Target, a YceI family protein from Chitinophagales: MKMIIVFLCLIGSYFRASSQDVLVSTNGSISFFSETPIENIDATSSQVIGALNVKTKSIFFKVPMKTFEFKKALMQEHFNENYIESDKYPYSTFNGSINEDIDLTKEGTYQVTATGKLNIHGVEKERTIPGTIVVSAGQIEINCAFDTKVVDHQIKIPTVVVQHIAEVVNVKVHSVMTPIKSER

Starting design, a 71-residue minibinder: QLTREELKELLKIFSDPNDKDMLKVIFRLYLPNATDKEAEEFVEKYKEDFNPSDPEERIDAFVDAMEKYAQ

Structure prediction before any mutation:
């Protein structure tokens, strides 16, 4: 009689991610910088949220735009109200994958690229962004830097500000990803 | 293995309860071999049953639905 060894094939089945496969960060940093003849533009957020699946190499970042700090309060107000419209578009995100065939469970330093969708100001663009990943002691440290054009994301800057480099901003990201902590 | 409490923490970290895009991201973090289309269909169908009142109850319900989907 029967035995029911039906448990063999996982055709049409889903694999659940293990706790060890998903790493997160809630305190990553993003800074952006643009040099102008009048005044340099420099802002930083330290409340960047990130996730990485080490098996699929899926990577995700999200930043609340109102968490960017500027040296001048008026510049911060203009950023939120006039440029990024943070009440209407409260987050910027990146959703993509690391391209290289690397093993993120092995300690080392990896030069990588990630291809995905960069959403800024509600405008989504596909980008391939280079970065460095350091795998050490159960953590993954991510550093990347890239340029983006404000016009690509339909951000309007007043003519008096746009004379030189304000149209292109340099973005730097730093994040240390660790296993999910829960209350148990 | 990713526990129920870890799934709830992911939802608290990444998801506005009303943000369908973030719910799809969480779904695919939990079920990495699911497709974008499967994630979209799951979130759309489940949002019809969401109760928007209490955030903790919404988190519990979404985790329940994901765990049932994975069975």
């Amino acid at each position: 009689m029967k035995m029911i060894i039906v448990f063999l094939c996982l055709i049409g089945s889903y694999f659940r991610a293990s706790s060890q496969d998903v790493l997160v960060s809630t305190n990553g940093s993003i800074s952006f910088f643009s040099e102008t003849p009048i005044e340099n533009i420099d802002a930083t957020s330290s409340q960047v949220i990130g996730a990485l699946n080490v098996k699929t190499k899926s990577i995700f970042f999200k930043v609340p735009m109102k968490t960017f700090e500027f040296k001048k309060a008026l510049m911060q107000e203009h950023f939120n109200e006039n440029y990024i419209e943070s009440d209407k578009y409260p987050y910027s995100t990146f959703n993509g994958s690391i391209n290289e065939d690397i093993d993120l469970t092995k300690e080392g330093t990896y030069q990588v690229t990630a291809t995905g969708k960069l959403n800024i100001h509600g405008v989504e663009k596909e980008r391939t962004i280079p970065g460095t990943i350091v795998v050490s002691a159960g953590q993954i440290e991510i550093n990347c830097a890239f340029d983006t054009k404000v016009v690509d994301h339909q951000i309007k800057i007043p003519t008096v500000v746009v004379q030189h480099i304000a149209e292109v901003v340099n973005v730097k990201v730093h994040s240390v990803m660790t296993p999910i902590k829960s209350e148990r | 293995q990713l526990t129920r409490e870890e799934l709830k923490e992911l939802l608290k970290i990444f998801s506005d309860p009303n943000d369908k895009d973030m719910l799809k991201v969480i779904f695919r973090l939990y079920l990495p071999n699911a497709t974008d289309k499967e994630a979209e269909e799951f979130v759309e169908k489940y949002k019809e049953d969401f109760n928007p009142s209490d955030p903790e109850e919404r988190i519990d319900a979404f985790v329940d639905a994901m765990e049932k989907y994975a069975q």

In the starting model, the binder's first two helices lay against target strands bearing Ile49, Ala51, Phe60 and Lys62, and the first helix also met the target's loop residues Thr26 and Ile180. The binder's N-terminus and the loop after its second helix contacted the target from Ser13 to Ser19. All structures and binding changes described here were computed by structure prediction, not measured.

## Mutant 1: Q1M, L2F, A34S

The calculation disfavored Q1M, L2F and A34S together. Binder Gln1 and Leu2 had made backbone hydrogen bonds to target Ser19 and Ala17, respectively, and binder Ala34 had rested on target Tyr14. The mutant could not be placed reliably, so its contacts were unknown.

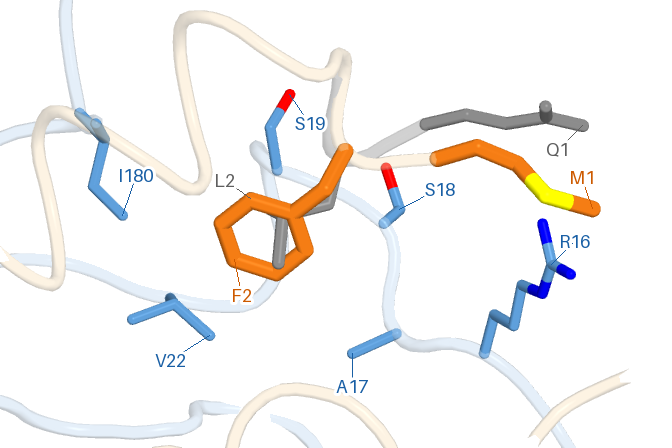
L2F and Q1M near target Ala17, Ser18 and Ser19, with old side chains gray, new ones orange and target residues blue. The close-ups each come from a single predicted structure, whose polar contacts are dashed; only those that persist from model to model count as bonds in the text.

## Mutant 2: L2Y, E6L, M22D

Combining L2Y, E6L and M22D was predicted to be very harmful. Binder Glu6 had hydrogen-bonded to target Ser19, which a leucine side chain cannot do, and Asp22 put a charge where methionine had lain against target Phe60. Either may have mattered, as may the bulkier Tyr2, but no dependable binding mode emerged.

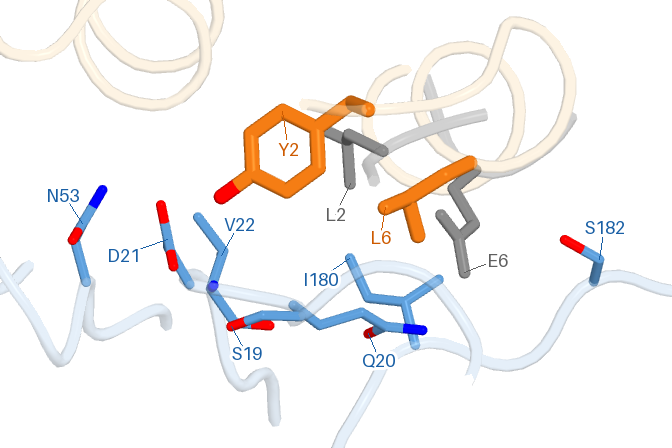
L2Y and E6L near target Ser19, Val22 and Ile180.

## Mutant 3: E6R, Y30L

The pair E6R and Y30L was disfavored. It reversed the charge of binder Glu6, near target Ser19 and Ile180, and removed the ring of binder Tyr30, which had leaned on target Arg16. With the complex uncertain, the cause stayed unresolved.

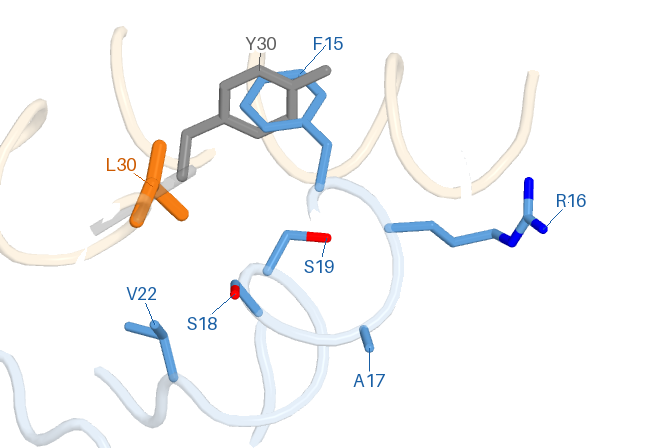
Y30L near target Phe15, Arg16 and Ala17.

## Mutant 4: E6K, N33L

E6K with N33L was strongly disfavored and gave no trustworthy placement. Besides another charge reversal at binder position 6, it removed the amide of binder Asn33, which had hydrogen-bonded to the backbone of target Ser13 and Phe15. Either change could have been costly.

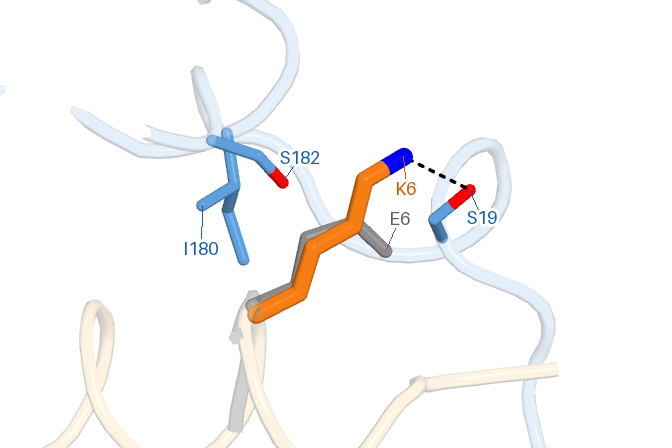
E6K near target Ser19, Ile180 and Ser182.

## Mutant 5: L2M, F14L, M22V

L2M, F14L and M22V were jointly predicted to be helpful, and this mutant replaced the starting design as the incumbent, the best so far. Binder Met2 settled on target Val22 instead of Ala17 and Ser18, and binder Gln1 lost its bond to target Ser19. Binder Leu14 gave up phenylalanine's contacts with target Ile49 and Gly50 but kept Ala51, Phe60 and the backbone hydrogen bond to Lys62. The shorter binder Val22 only grazed target Phe60 and Lys62. Smaller side chains may have seated the helices better, although no substitution could be credited alone.

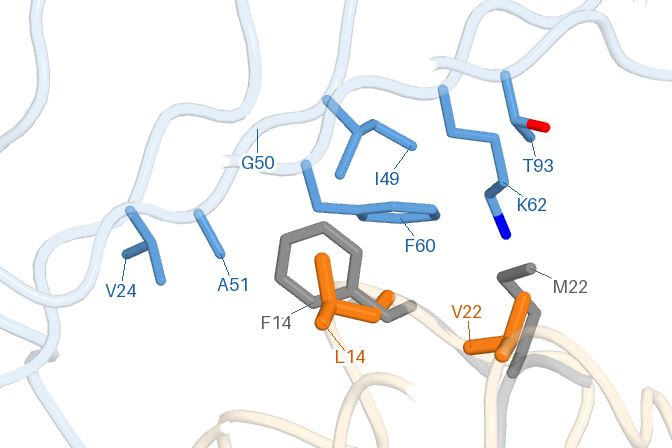
F14L and M22V near target Ile49, Ala51, Phe60 and Lys62.

## Mutant 6: L14I

The calculation strongly disfavored L14I. Binder Ile14 retained the backbone bond to target Lys62 but lay against Ile49 instead of Ala51 and Phe60. Since the two side chains are isomers, shape was the likely cause: branching next to the backbone may have kept isoleucine from reaching Phe60.

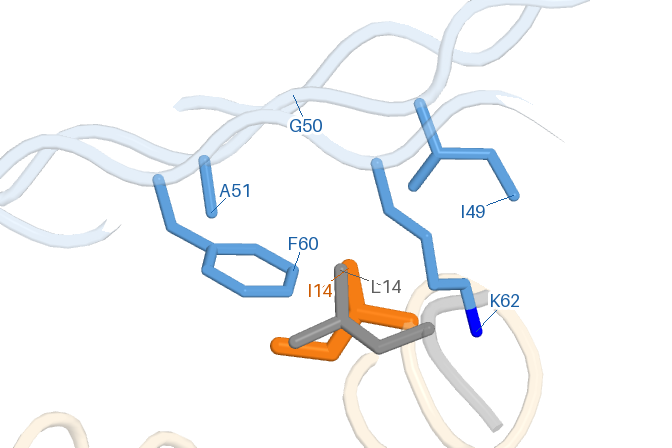
L14I near target Ile49, Ala51, Phe60 and Lys62.

## Mutant 7: E6L

On its own, E6L was predicted to be very harmful, and the binder's position became uncertain. Binder Glu6 had only brushed target Ile180 in the incumbent, too little contact to explain the result. Its charge or polarity may have mattered at this edge of the interface.

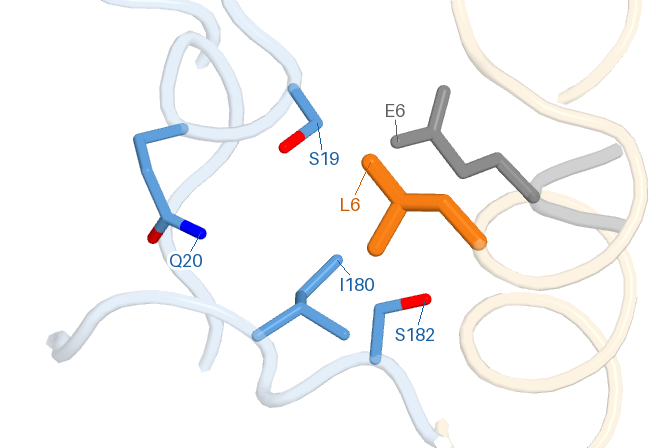
E6L near target Ser19, Gln20 and Ile180.

## Mutant 8: M2L, A34S, D60N

M2L, A34S and D60N were disfavored as a set. Binder Leu2 left target Val22, regained its backbone bond with Ala17 and lay along Ala17 to Ser19. Binder Ser34 and Ala70 picked up target Tyr14 and Arg16, respectively, while binder position 60 stayed clear of the target. Renewed contact with the target's N-terminal region thus brought no net predicted benefit.

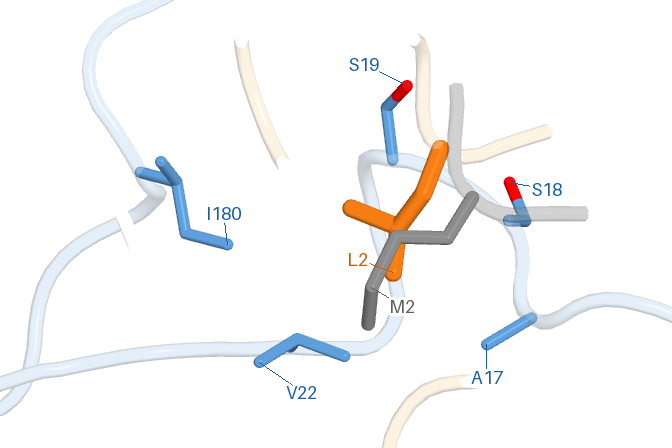
M2L near target Ala17, Ser18, Ser19 and Val22.

## Mutant 9: V25F, P32M

A large penalty was predicted for V25F with P32M. Binder Phe25 kept valine's contacts with target Phe60 and Asn95 and added Ala51, Ser58 and Ile59. Binder Met32 formed a backbone bond with target Phe15, and binder Asp19 gained a salt bridge to target Lys62, but binder Glu9 lost target Ile180. The added bulk or the loss of a rigid loop proline may have displaced the first helix.

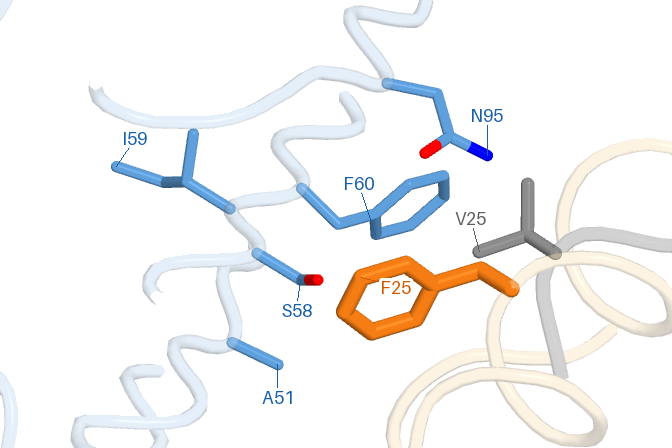
V25F near target Ala51, Ser58, Phe60 and Asn95.

## Mutant 10: M2R

M2R was strongly disfavored by the calculation, which found no reliable arrangement of the complex. Binder Met2 had rested on target Val22, and a charged guanidinium group probably made a poor partner for that nonpolar side chain.

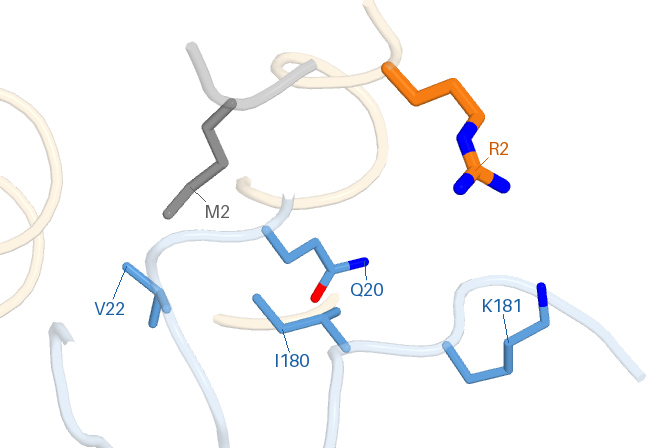
M2R, laid onto the incumbent's pose, near target Gln20, Val22 and Ile180.

## Mutant 11: D21E, L29F

The calculation favored D21E with L29F, giving a new incumbent with a shifted pose. Binder Leu29 had only skimmed target Val22, Ala51, Asn53 and Ser58, whereas Phe29 sat against all four, plus Leu52 and Phe60. The ring plausibly filled space over the small Ala51 and Ser58 side chains. Binder position 21 made no lasting contact in either form, so Phe29 was the likelier contributor, though it was not tested alone.

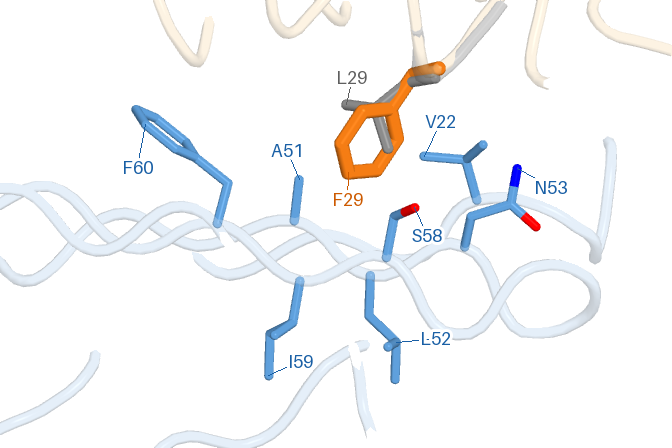
L29F near target Val22, Ala51, Asn53, Ser58 and Phe60.

## Mutant 12: Q1L, E9Q, L10V

Together, Q1L, E9Q and L10V were predicted to be very harmful. Binder position 1 lost only a faint contact with target Asp21, and binder positions 9 and 10 both still met target Ile180. The contacts did not explain the penalty, although the lost charge or the shorter, less helix-friendly valine might.

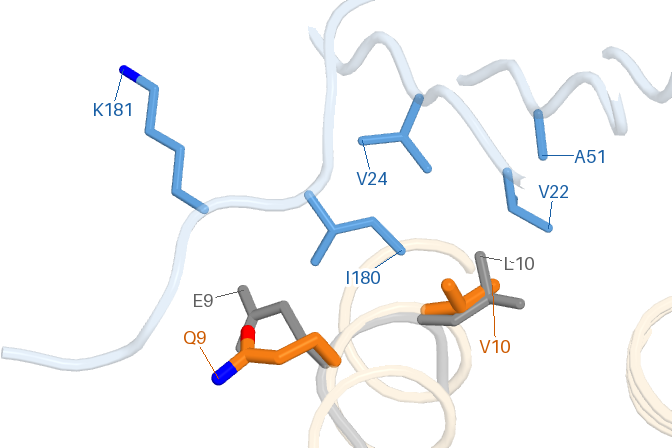
L10V and E9Q near target Val22, Val24 and Ile180.

## Mutant 13: F62L

F62L was predicted to be helpful and was carried into the incumbent. Neither side chain at this position in the binder's fourth helix made sustained contact with the target. Elsewhere, binder Asp16 came to rest on target Tyr91 and hydrogen-bonded to it, while binder Pro32 drew back from target Thr56. The effect was presumably indirect, through repacking of the binder's helices.

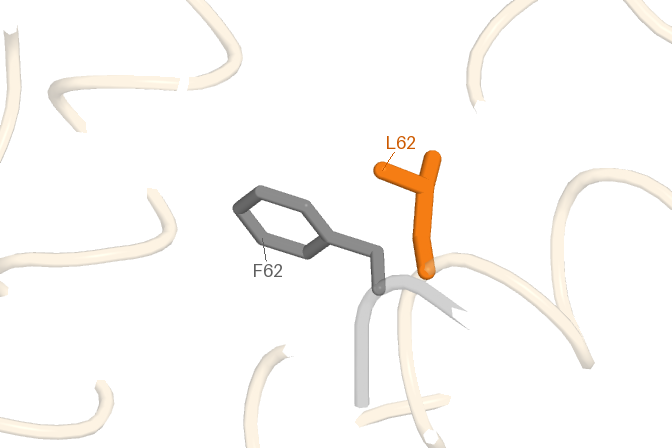
F62L, with no target residue close enough to be drawn.

## Mutant 14: E9P, L14Y

The calculation strongly disfavored E9P with L14Y. Binder Tyr14 lost both of leucine's partners, target Phe60 and Lys62, and binder Ile13 and Asp16 lost target Val24 and their bond to Tyr91, respectively. Binder Pro9 kept target Ile180, and it joined binder Glu5 and Lys12 in new contacts with target Glu183. A helix-distorting proline, a larger and more polar residue at position 14, or both may have unseated the first helix.

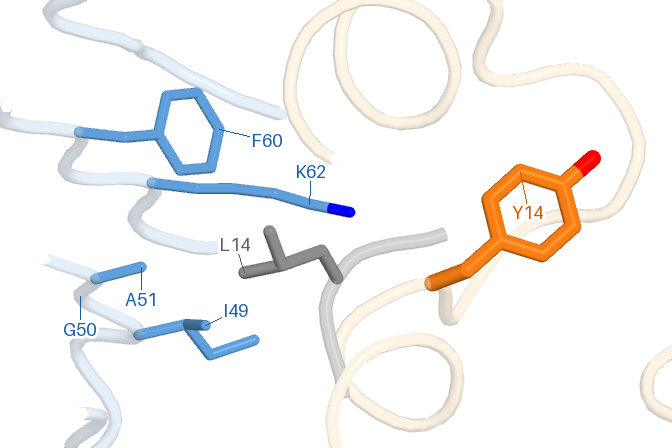
L14Y near target Ile49, Ala51, Phe60 and Lys62.

## Mutant 15: L14A

Trimming the side chain with L14A was predicted to do substantial harm. Binder Ala14 still touched target Phe60 and kept the backbone bond to Lys62. The second helix gained contacts with target Ile59, Lys62 and Asn95, but binder Leu10 came off target Ile180. A methyl group probably filled too little space to hold the helices as leucine had.

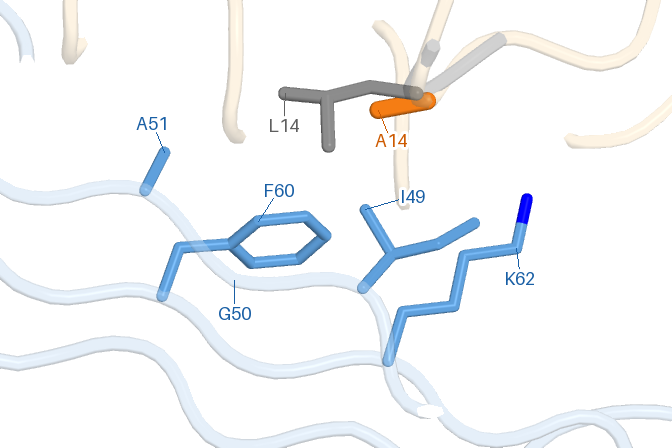
L14A near target Ala51, Phe60 and Lys62.

## Mutant 16: E9D, P32Q

E9D with P32Q was heavily disfavored, and the pose moved. Binder Gln32 pressed against target Thr56, which proline had only grazed. Binder Asp9 kept glutamate's charge but, being one carbon shorter, only skirted target Ile180 through Glu183. Looser packing on Ile180 or a more flexible binder loop could have been responsible.

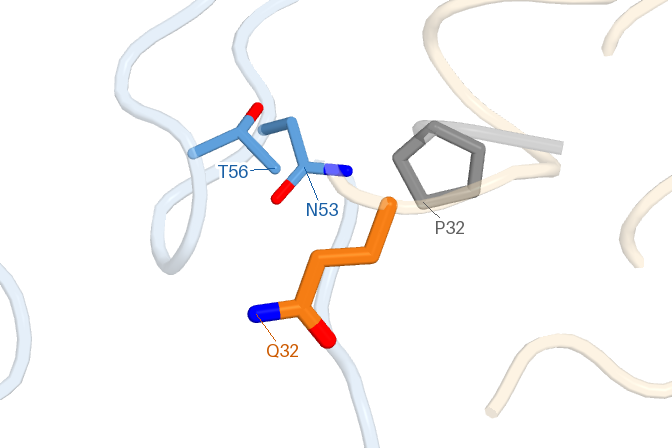
P32Q near target Asn53 and Thr56.

## Mutant 17: E9W

The prediction for E9W was strongly unfavorable. Binder Trp9 kept target Ile180 and added Val24, while binder Ile13 and Leu14 reached target Ile49. However, binder Leu10 lost target Ile180, and binder Asp16 parted from target Tyr91. The large indole may have wedged the first helix out of position.

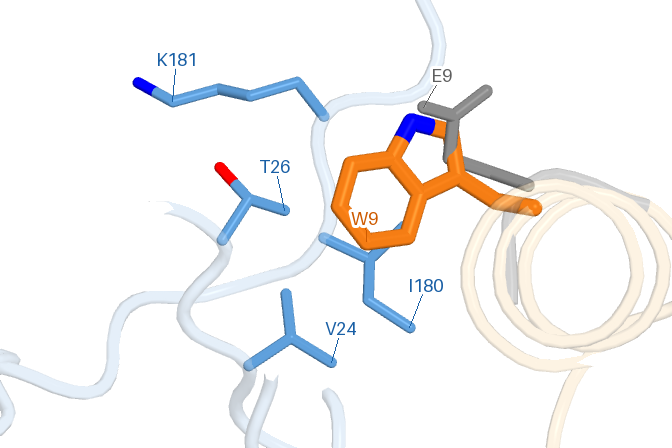
E9W near target Val24, Thr26 and Ile180.

## Best design and target preferences

The best design was mutant 13, which carried L2M, F14L, D21E, M22V, L29F and F62L: QMTREELKELLKILSDPNDKEVLKVIFRFYLPNATDKEAEEFVEKYKEDFNPSDPEERIDALVDAMEKYAQ

Its interface was modelled with confidence, and the calculation greatly favored it over the starting design.

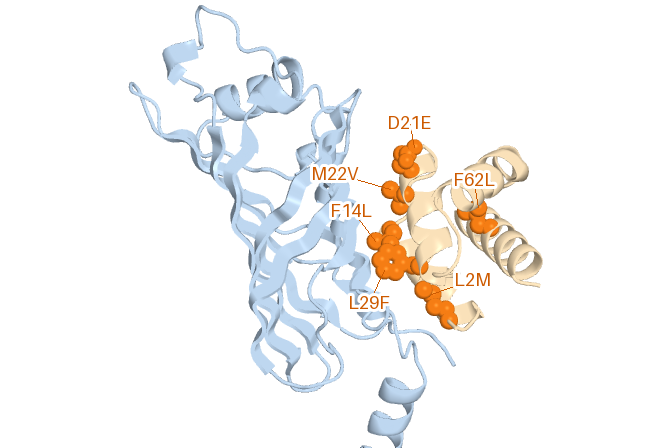
The whole final complex, with the target pale blue, the binder pale orange and side chains that differ from the start as orange spheres.

The predictions favored a closely fitted, largely nonpolar surface over the target's strands. Binder Leu14 lay on target Phe60 with a backbone bond to Lys62, and neither isoleucine nor alanine could replace it. Binder Phe29 laid an aromatic ring across the patch around target Ala51 and Ser58, with the compact Val25 also on target Phe60. Nonpolar binder Met2 covered target Val22, and binder Ile13 met target Val24 and Thr26. Binder Glu6, Glu9 and Leu10 surrounded target Ile180, and every mutant altering them was disfavored. Binder Asp16 supplied a hydrogen bond to target Tyr91, apparently helped by leucine at binder position 62.

The predictions argued against arginine at binder position 2, leucine at 6 and tryptophan at 9. Phenylalanine at 25 and replacements of Pro32 were also suspect, though tried only in combination. Extra contacts, including those with the target's terminal regions, did not pay off when the first helix lost its hold on target Phe60 or Ile180.